Biochemist: The target is a DUF3572 domain-containing protein from Alphaproteobacteria: MPNRRTPNTEESEIIALKALGFLAADPDRLERFLALTGMTPQAIRPLAADPMFLGGVLDHLLSDQTLLLVFAETAGLTPGGIEAARASLPGAANDF

The starting antibody Fv, numbered sequentially along each chain, is: VH: EVQLVQSGAEVKKPGSSVKVSCKASGGTFRNYRINWVRQAPGQGLEWMGGINRRFRNTNYAQKFQGRVTITADESTSTAYMELSSLRSEDTAVYFCARVGPNYGTFLEIWGQGTMVTVSS VL: QSVLTQPPSASGTPGLRVTISCSGSSSFSSNSYFNWYQHLPGTAPKLLIHSNNKRPSGVPDRFSGSKSGTSASLAISGLQSEDEADYYCAAYDISLSENVFGGGTKLTVL

The two are predicted to dock like this:
Amino acid sequence: MPNRRTPNTEESEIIALKALGFLAADPDRLERFLALTGMTPQAIRPLAADPMFLGGVLDHLLSDQTLLLVFAETAGLTPGGIEAARASLPGAANDF
Amino acid sequence: EVQLVQSGAEVKKPGSSVKVSCKASGGTFRNYRINWVRQAPGQGLEWMGGINRRFRNTNYAQKFQGRVTITADESTSTAYMELSSLRSEDTAVYFCARVGPNYGTFLEIWGQGTMVTVSS
Amino acid sequence: QSVLTQPPSASGTPGLRVTISCSGSSSFSSNSYFNWYQHLPGTAPKLLIHSNNKRPSGVPDRFSGSKSGTSASLAISGLQSEDEADYYCAAYDISLSENVFGGGTKLTVL
């Protein structure tokens, strides 16, 4: 079995930033993200460096299989790699 | 199970401020999203705003911008809504509610409501 | 007026089906997600349907939601006397960056 390496926090933040750019490049994808999260568009730029927010961006992708697969192909990643990146960012396990 | 318990009823004079608390119990208050909704007598539900600890942002309805402040204290698992420059039209039951567990805009768990009466 | 329009009242017969409509303004799109709340006077509102058609745990399966374009519908089958309540649709309006509620529908069970 190949040994799958968990990305470090910095690698995971880069993956999540690519995901944010992927969403922002398509008006329908961005609109759906905003509608599902209830965020204001003005809140995105200050949060782009926040690992908690970046984890939430990956959660959005991981909740939509079609979106996840398109992003994975576009970014040259596997869905498993995206799941591993999510796991290394804060907020992955603890729902209120 | 998670519950939201709000502070008691208040009677206020016009021009003053009110601060309503909303304490979460039965779970951790780490990645919470709390919204505030009010209902004036004989009227429908009205969204006022919310705080999202996970995305570190606060969002207010334009109608209340400049008069409402929503905050939270993680150490006491308590959210607060403060409404200033009170008018008689602000007489209402004020509810806090938690947004669903991961994301979305739906209000899953509601506090019992706090009656605020503004009269001279 | 509200950007989500509901009839102010509706009525239904026990055991039968009733539908409550919610019409979104041009601020809403096919990407919108509609939620429904039941509100009994003197109590807190209760979530019935989220994300157009999802039912939270504990909500009977006789409650269902659907969406068509910018409009949403709540259906209650097997109507019971305890279903007499106010019903609100709600959605996030991206153009306002606000959650909005419809005006509410008072359901009477005859």

All structures and effects here are computed, and none has been confirmed by experiment.

The first candidate is VH Phe55Val/VL Tyr92Thr. What do those residues touch, and how does it fare?

Structural biologist: VH Phe55 rests on the target's Thr37, Met39, Phe53 and Gly56. VL Tyr92 lies against target Leu34, Ala35 and Gly38 and hydrogen-bonds to the Gly38 and Met39 backbone. The candidate is predicted to bind more weakly, so the starting design stays. No reliable pose emerges; replacing two rings with short, branched side chains probably sacrifices too much buried surface.

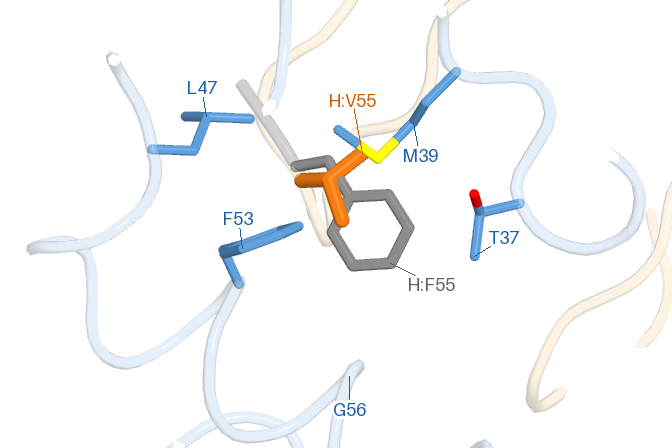
VH Phe55Val near target Thr37, Met39, Phe53 and Gly56, with the old side chain gray, the new one orange and target residues blue. In every panel, a dashed line is a polar contact in that particular model; some don't hold up in repeat predictions, and the text doesn't count them.

Biochemist: What about VH Val99Leu?

Structural biologist: Val99, in CDR-H3, has no lasting contact with the target. Tighter binding is predicted, making this the current lead. Leucine makes no steady contact either, but VL Tyr33 gains the target's Ala35, while contacts with its Thr37 and Thr40 disappear. Any benefit is presumably indirect, perhaps through loop packing.

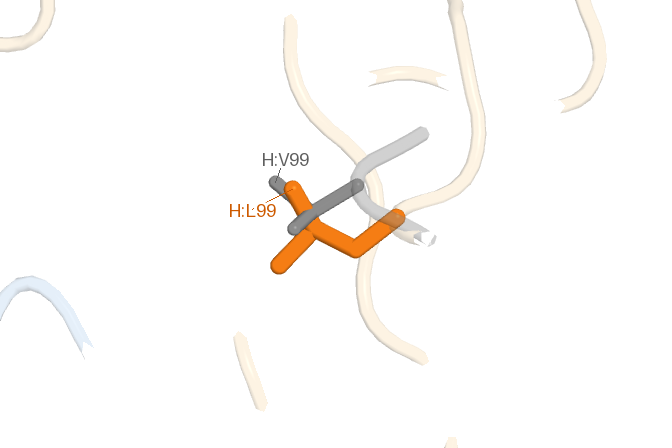
VH Val99Leu, with no target residue close enough to draw.

Biochemist: And VH Arg33Asn/Asn102Arg on that background?

Structural biologist: Neither residue consistently touches the target in the current lead. The pair is predicted to bind more tightly, and both are kept. The new side chains also lack steady contacts. Elsewhere, VH Arg30 gains a backbone hydrogen bond with target Asp95 and VH Arg56 reaches target Met52, but the contacts offer no clear explanation.

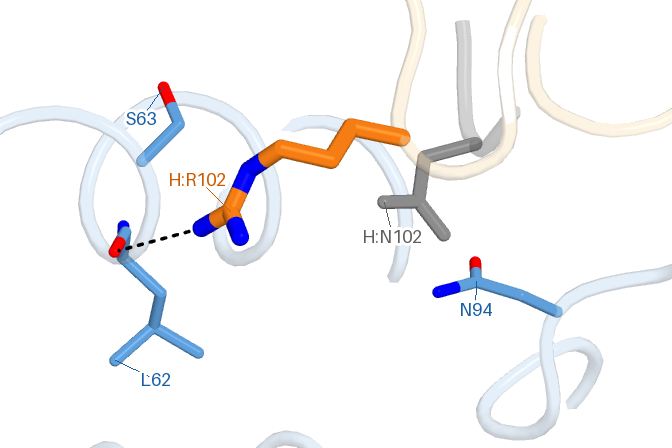
VH Asn102Arg near target Leu62, Ser63 and Asn94.

Biochemist: What happens with VH Arg56Asn/VL Tyr33Glu?

Structural biologist: VH Arg56 forms a salt bridge with the target's Asp50 and touches its Leu47 and Met52. VL Tyr33 sits against target Arg32, Ala35 and Leu36. Predicted binding is tighter, and this becomes the current lead. VH Asn56 hydrogen-bonds to Asp50, while VL Glu33 forms a salt bridge with Arg32. Placing an acid beside that arginine plausibly helps, although the two substitutions cannot be separated.

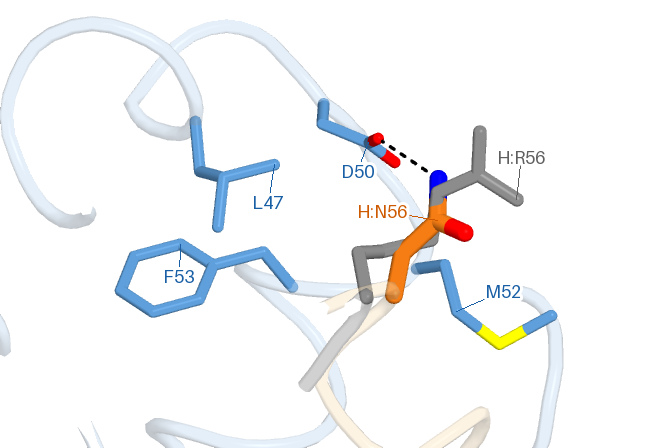
VH Arg56Asn beside target Leu47, Asp50, Met52 and Phe53.

Biochemist: Next comes VH Asn56Asp/VL Asn31Ser.

Structural biologist: Besides its bond to Asp50, VH Asn56 touches target Met52. VL Asn31 hydrogen-bonds to the target's Asp28 and Arg32 and leans on its Glu31. This candidate is predicted to bind far more weakly and is dropped. Its pose is uncertain, but aspartate would probably repel Asp50, and serine may be too short to reach Asp28.

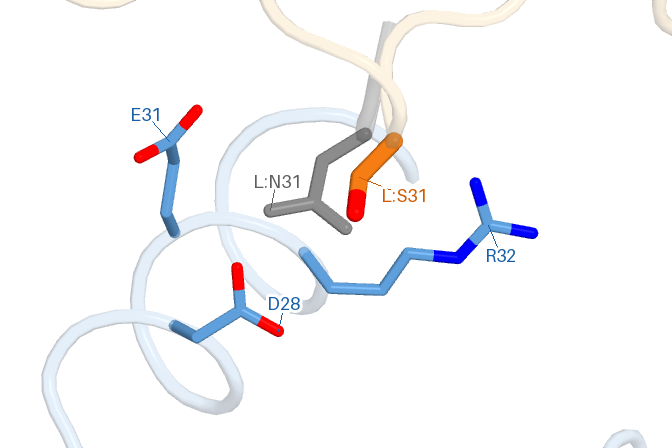
VL Asn31Ser, laid onto the earlier design's pose, near target Asp28, Glu31 and Arg32.

Biochemist: How does VH Tyr32Ile/VL Tyr92Phe compare?

Structural biologist: VH Tyr32 has no regular partner on the target; VL Tyr92 still has its ring contacts and backbone hydrogen bonds. Predicted binding is about the same, so the current lead stands. VH Ile32 makes no steady contact, and VL Phe92 loses the hydrogen bonds but still covers target Leu34, Ala35 and Gly38. The ring may matter more than the hydroxyl, though new polar contacts with target Asp95 and Ser63 could be compensating.

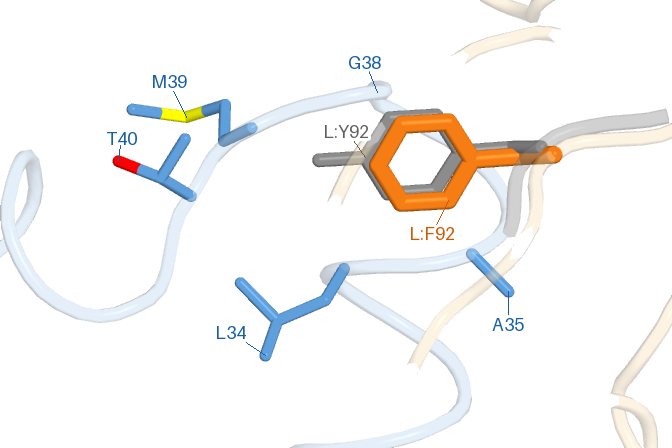
VL Tyr92Phe beside target Leu34, Ala35, Gly38 and Met39.

Biochemist: What do you see for VH Asn31Gln/Asn33Tyr/Asn57Tyr?

Structural biologist: Asn31 grazes the target's Met52 and Gly91, Asn33 has no steady contact, and Asn57 touches target Met39. The candidate is predicted to bind more tightly, and all three substitutions enter the current lead. The pose shifts. VH Tyr33 covers target Leu36, Thr37 and Gly38, while VH Tyr57 lies along target Met39, Thr40 and Ala43 and hydrogen-bonds to Thr40. VH Gln31 has no consistent partner, but VH Phe29 now meets target Thr37, Gly56, Asp59 and His60. The added rings probably bury more of the target's loop and neighboring helices, outweighing some lost hydrogen bonds.

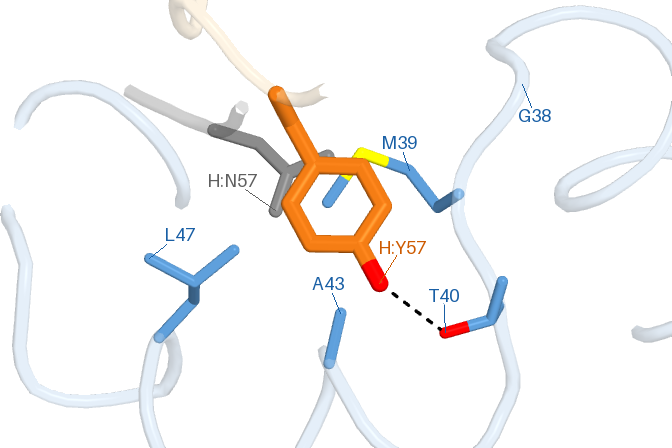
VH Asn57Tyr beside target Gly38, Met39, Thr40 and Ala43.

Biochemist: Then VH Phe29Leu/Tyr33Trp?

Structural biologist: These CDR-H1 rings flank the target's Thr37, with Phe29 extending to target His60 and Tyr33 to target Leu36. Much weaker binding is predicted, so neither is kept. The Fv shifts, and both new side chains lack steady contact. Leucine may be too small or tryptophan too bulky for that arrangement.

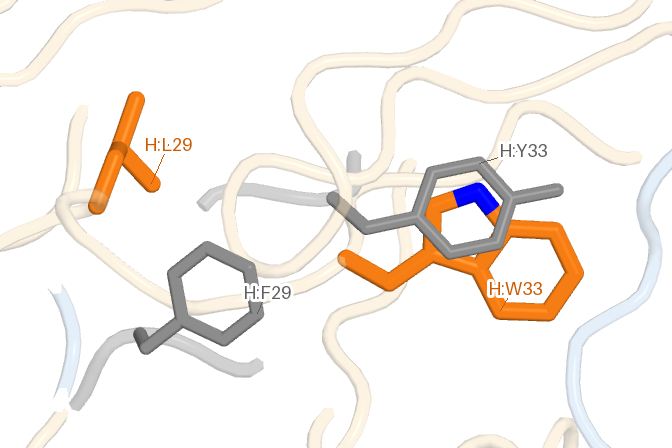
VH Tyr33Trp and Phe29Leu, with the old binder laid onto the new pose and no target residue close enough to draw.

Biochemist: What about VH Tyr103Thr/VL Ile94Ser?

Structural biologist: VH Tyr103, in CDR-H3, contacts the target's Arg32, Leu36 and Asp64, hydrogen-bonding to the last. VL Ile94 touches target Glu31. The pair is predicted to bind much more weakly and is set aside. In a shifted pose, VL Ser94 gains a hydrogen bond to Glu31, but VH Thr103 only brushes the target and VH Phe29 loses contacts. Threonine probably cannot span the distance that tyrosine covers.

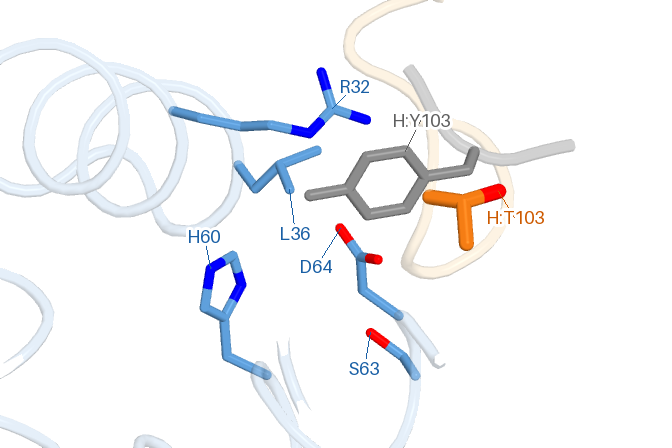
VH Tyr103Thr near target Arg32, Leu36, Ser63 and Asp64.

Biochemist: Consider VH Tyr33Arg/VH Tyr57Asn/VL Asn31Ser.

Structural biologist: The tyrosines cover the target from Leu36 to Thr40, plus Ala43, and VL Asn31 hydrogen-bonds to target Asp28. Predicted binding is far weaker, leaving the current lead in place. The pose moves, VH Arg33 and Asn57 scarcely reach the target, and VL Ser31 contacts target Arg32 instead. Losing both rings is a likely cause, though the serine may contribute.

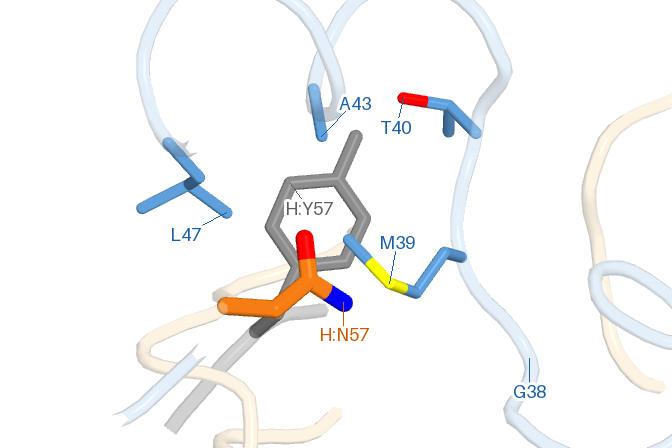
VH Tyr57Asn near target Gly38, Met39, Thr40 and Ala43.

Biochemist: And VH Phe29Leu/Phe55Leu?

Structural biologist: Phe29 lies between the target's Thr37 and His60, and Phe55 on its Met39, Phe53 and Gly56. This candidate is predicted to bind more weakly and is not adopted. The Fv repositions: VH Leu55 touches target Thr37, Met39 and Phe53, but VH Leu29 and Tyr33 have no steady hold. Leucine preserves hydrophobicity, yet apparently not the fit of one or both rings.

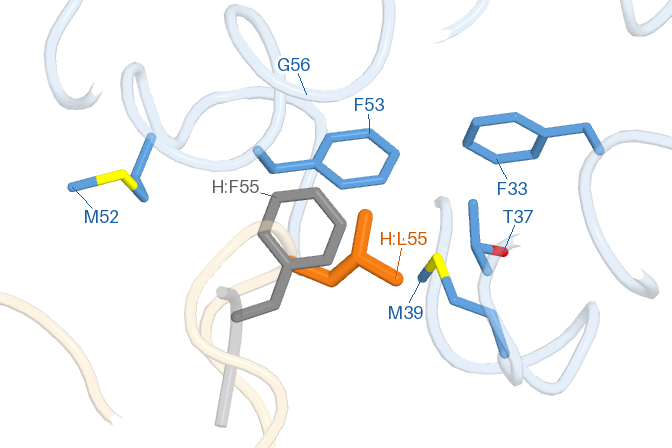
VH Phe55Leu among target Thr37, Met39, Phe53 and Gly56.

Biochemist: How about VH Gly26Ile/VH Arg30Gln/VL Tyr92Phe?

Structural biologist: VH Gly26 has no stable contact, VH Arg30 touches the target's Leu36, and VL Tyr92 now meets its Glu31, Leu34 and Ala35. Weaker binding is predicted, so the current lead remains. The pose shifts and VH Phe29 loses contacts. VH Ile26 makes no steady contact, VH Gln30 grazes target Met52, and VL Phe92 retains Leu34 and Ala35. Since Phe92 seemed tolerated earlier, the CDR-H1 substitutions are the likelier cause.

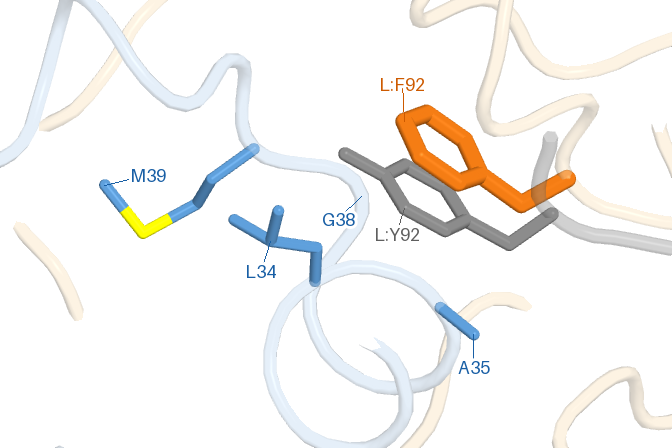
VL Tyr92Phe near target Leu34, Ala35 and Gly38, with the old binder laid onto the new pose.

Biochemist: What does VH Phe55Gln do alone?

Structural biologist: The CDR-H2 ring occupies the patch formed by target Met39, Phe53 and Gly56. With glutamine, the Fv is predicted to bind far more weakly, and phenylalanine stays. No dependable pose appears. A polar amide is probably a poor partner for this nonpolar surface, and here the loss traces to one position.

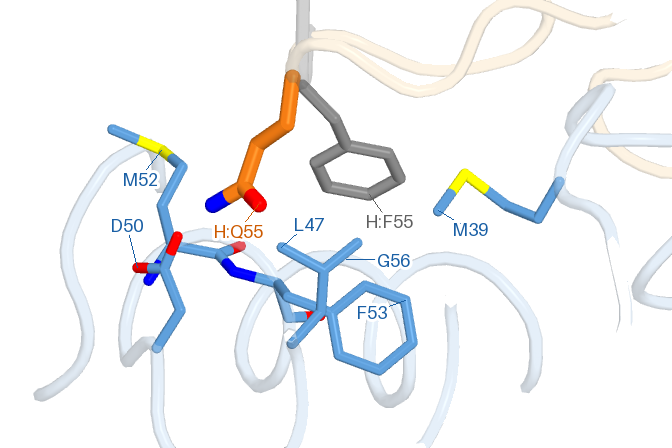
VH Phe55Gln, laid onto the earlier design's pose, near target Met39, Phe53 and Gly56.

Biochemist: And VH Tyr33His/VL Ser97Phe?

Structural biologist: VH Tyr33 covers target Leu36 through Gly38, and VL Ser97 touches target Thr40. Predicted binding is essentially unchanged, so the current lead holds. In a shifted pose, VH His33 has no steady contact and VH Phe29 loses contacts, but VL Phe97 reaches target Thr40 and Pro41, and VH Gln31 meets target Asp95 and Phe96. Gains and losses may cancel.

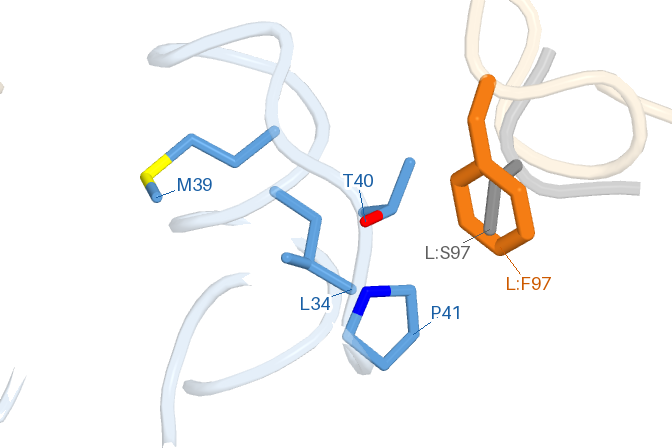
VL Ser97Phe beside target Leu34, Met39, Thr40 and Pro41.

Biochemist: What about VH Tyr57Ala?

Structural biologist: Tyr57 stretches over the target's Met39, Thr40 and Ala43, with a hydrogen bond to Thr40. The candidate is predicted to bind more weakly, so tyrosine is retained. Alanine keeps only Met39, and VH Tyr103 also loses its bond to target Asp64. That suggests Tyr57 both buries surface and steadies other contacts.

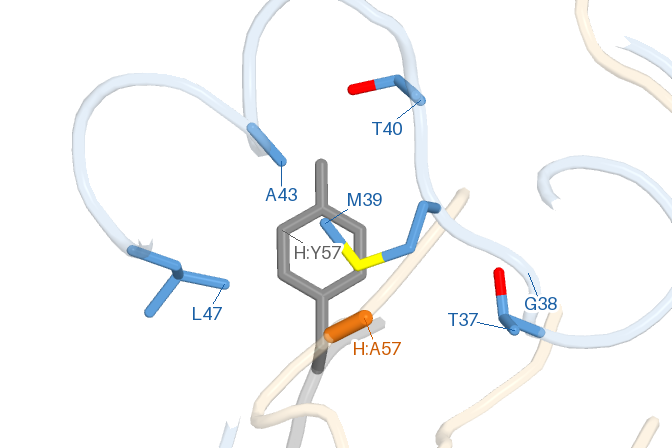
VH Tyr57Ala near target Met39, Thr40 and Ala43.

Biochemist: How does VH Phe55Tyr/Asn59His/Leu99Tyr fare?

Structural biologist: Phe55 sits on its nonpolar patch, Asn59 touches target Thr40, and Leu99 just brushes target Leu36. Predicted binding is weaker, and the substitutions are not carried forward. VH Tyr55 trades target Gly56 for Met52, VH His59 keeps Thr40, and VH Tyr99 contacts Leu36 and hydrogen-bonds to the target's Ala35 backbone. The added bulk may drive the accompanying shift, which costs VH Phe29 contacts, but no single substitution can be blamed.

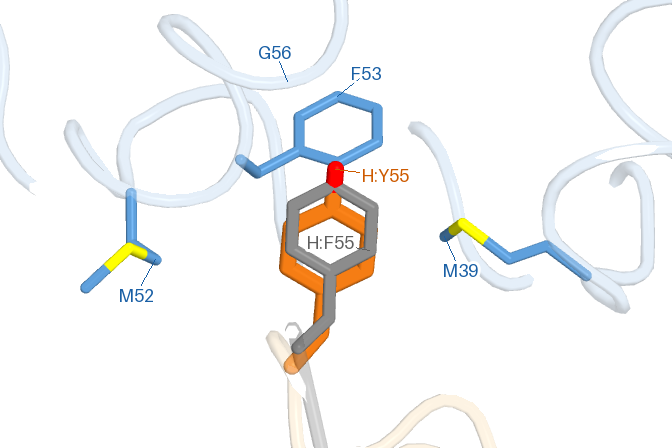
VH Phe55Tyr beside target Met39, Met52, Phe53 and Gly56.

Biochemist: Which design comes out best overall?

Structural biologist: The one combining VH Asn31Gln/Arg33Tyr/Arg56Asn/Asn57Tyr/Val99Leu/Asn102Arg with VL Tyr33Glu. It has a confidently modelled interface and is predicted to bind far more tightly than the start: VH: EVQLVQSGAEVKKPGSSVKVSCKASGGTFRQYYINWVRQAPGQGLEWMGGINRRFNYTNYAQKFQGRVTITADESTSTAYMELSSLRSEDTAVYFCARLGPRYGTFLEIWGQGTMVTVSS VL: QSVLTQPPSASGTPGLRVTISCSGSSSFSSNSEFNWYQHLPGTAPKLLIHSNNKRPSGVPDRFSGSKSGTSASLAISGLQSEDEADYYCAAYDISLSENVFGGGTKLTVL

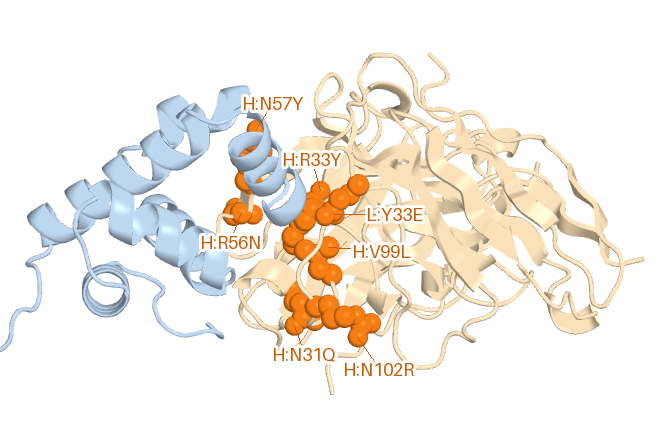
The final complex, with the target pale blue, the binder pale orange and side chains that differ from the start as orange spheres.

Biochemist: So what does this target want from a binder?

Structural biologist: The predictions favor aromatic rings around the target's Leu34 to Thr40 stretch and the nonpolar patch beside it. The clearest cases, each isolated by a single substitution, are phenylalanine at VH 55, against target Met39, Phe53 and Gly56, and tyrosine at VH 57, along target Met39, Thr40 and Ala43. Combined substitutions also support VH Tyr103 and a ring at VL 92. VH Phe29 and Tyr33 suit the final pose, although one candidate loses contacts at both without a predicted penalty.

Around that core, the modelled interface pairs VL Glu33 with target Arg32, VH Arg54 with target Asp59, and VL Asn31 with target Asp28. The predictions argue against a polar amide at VH 55 and against shrinking the contacting rings, and more tentatively against tryptophan at VH 33 or an acid at VH 56, near the target's Asp50.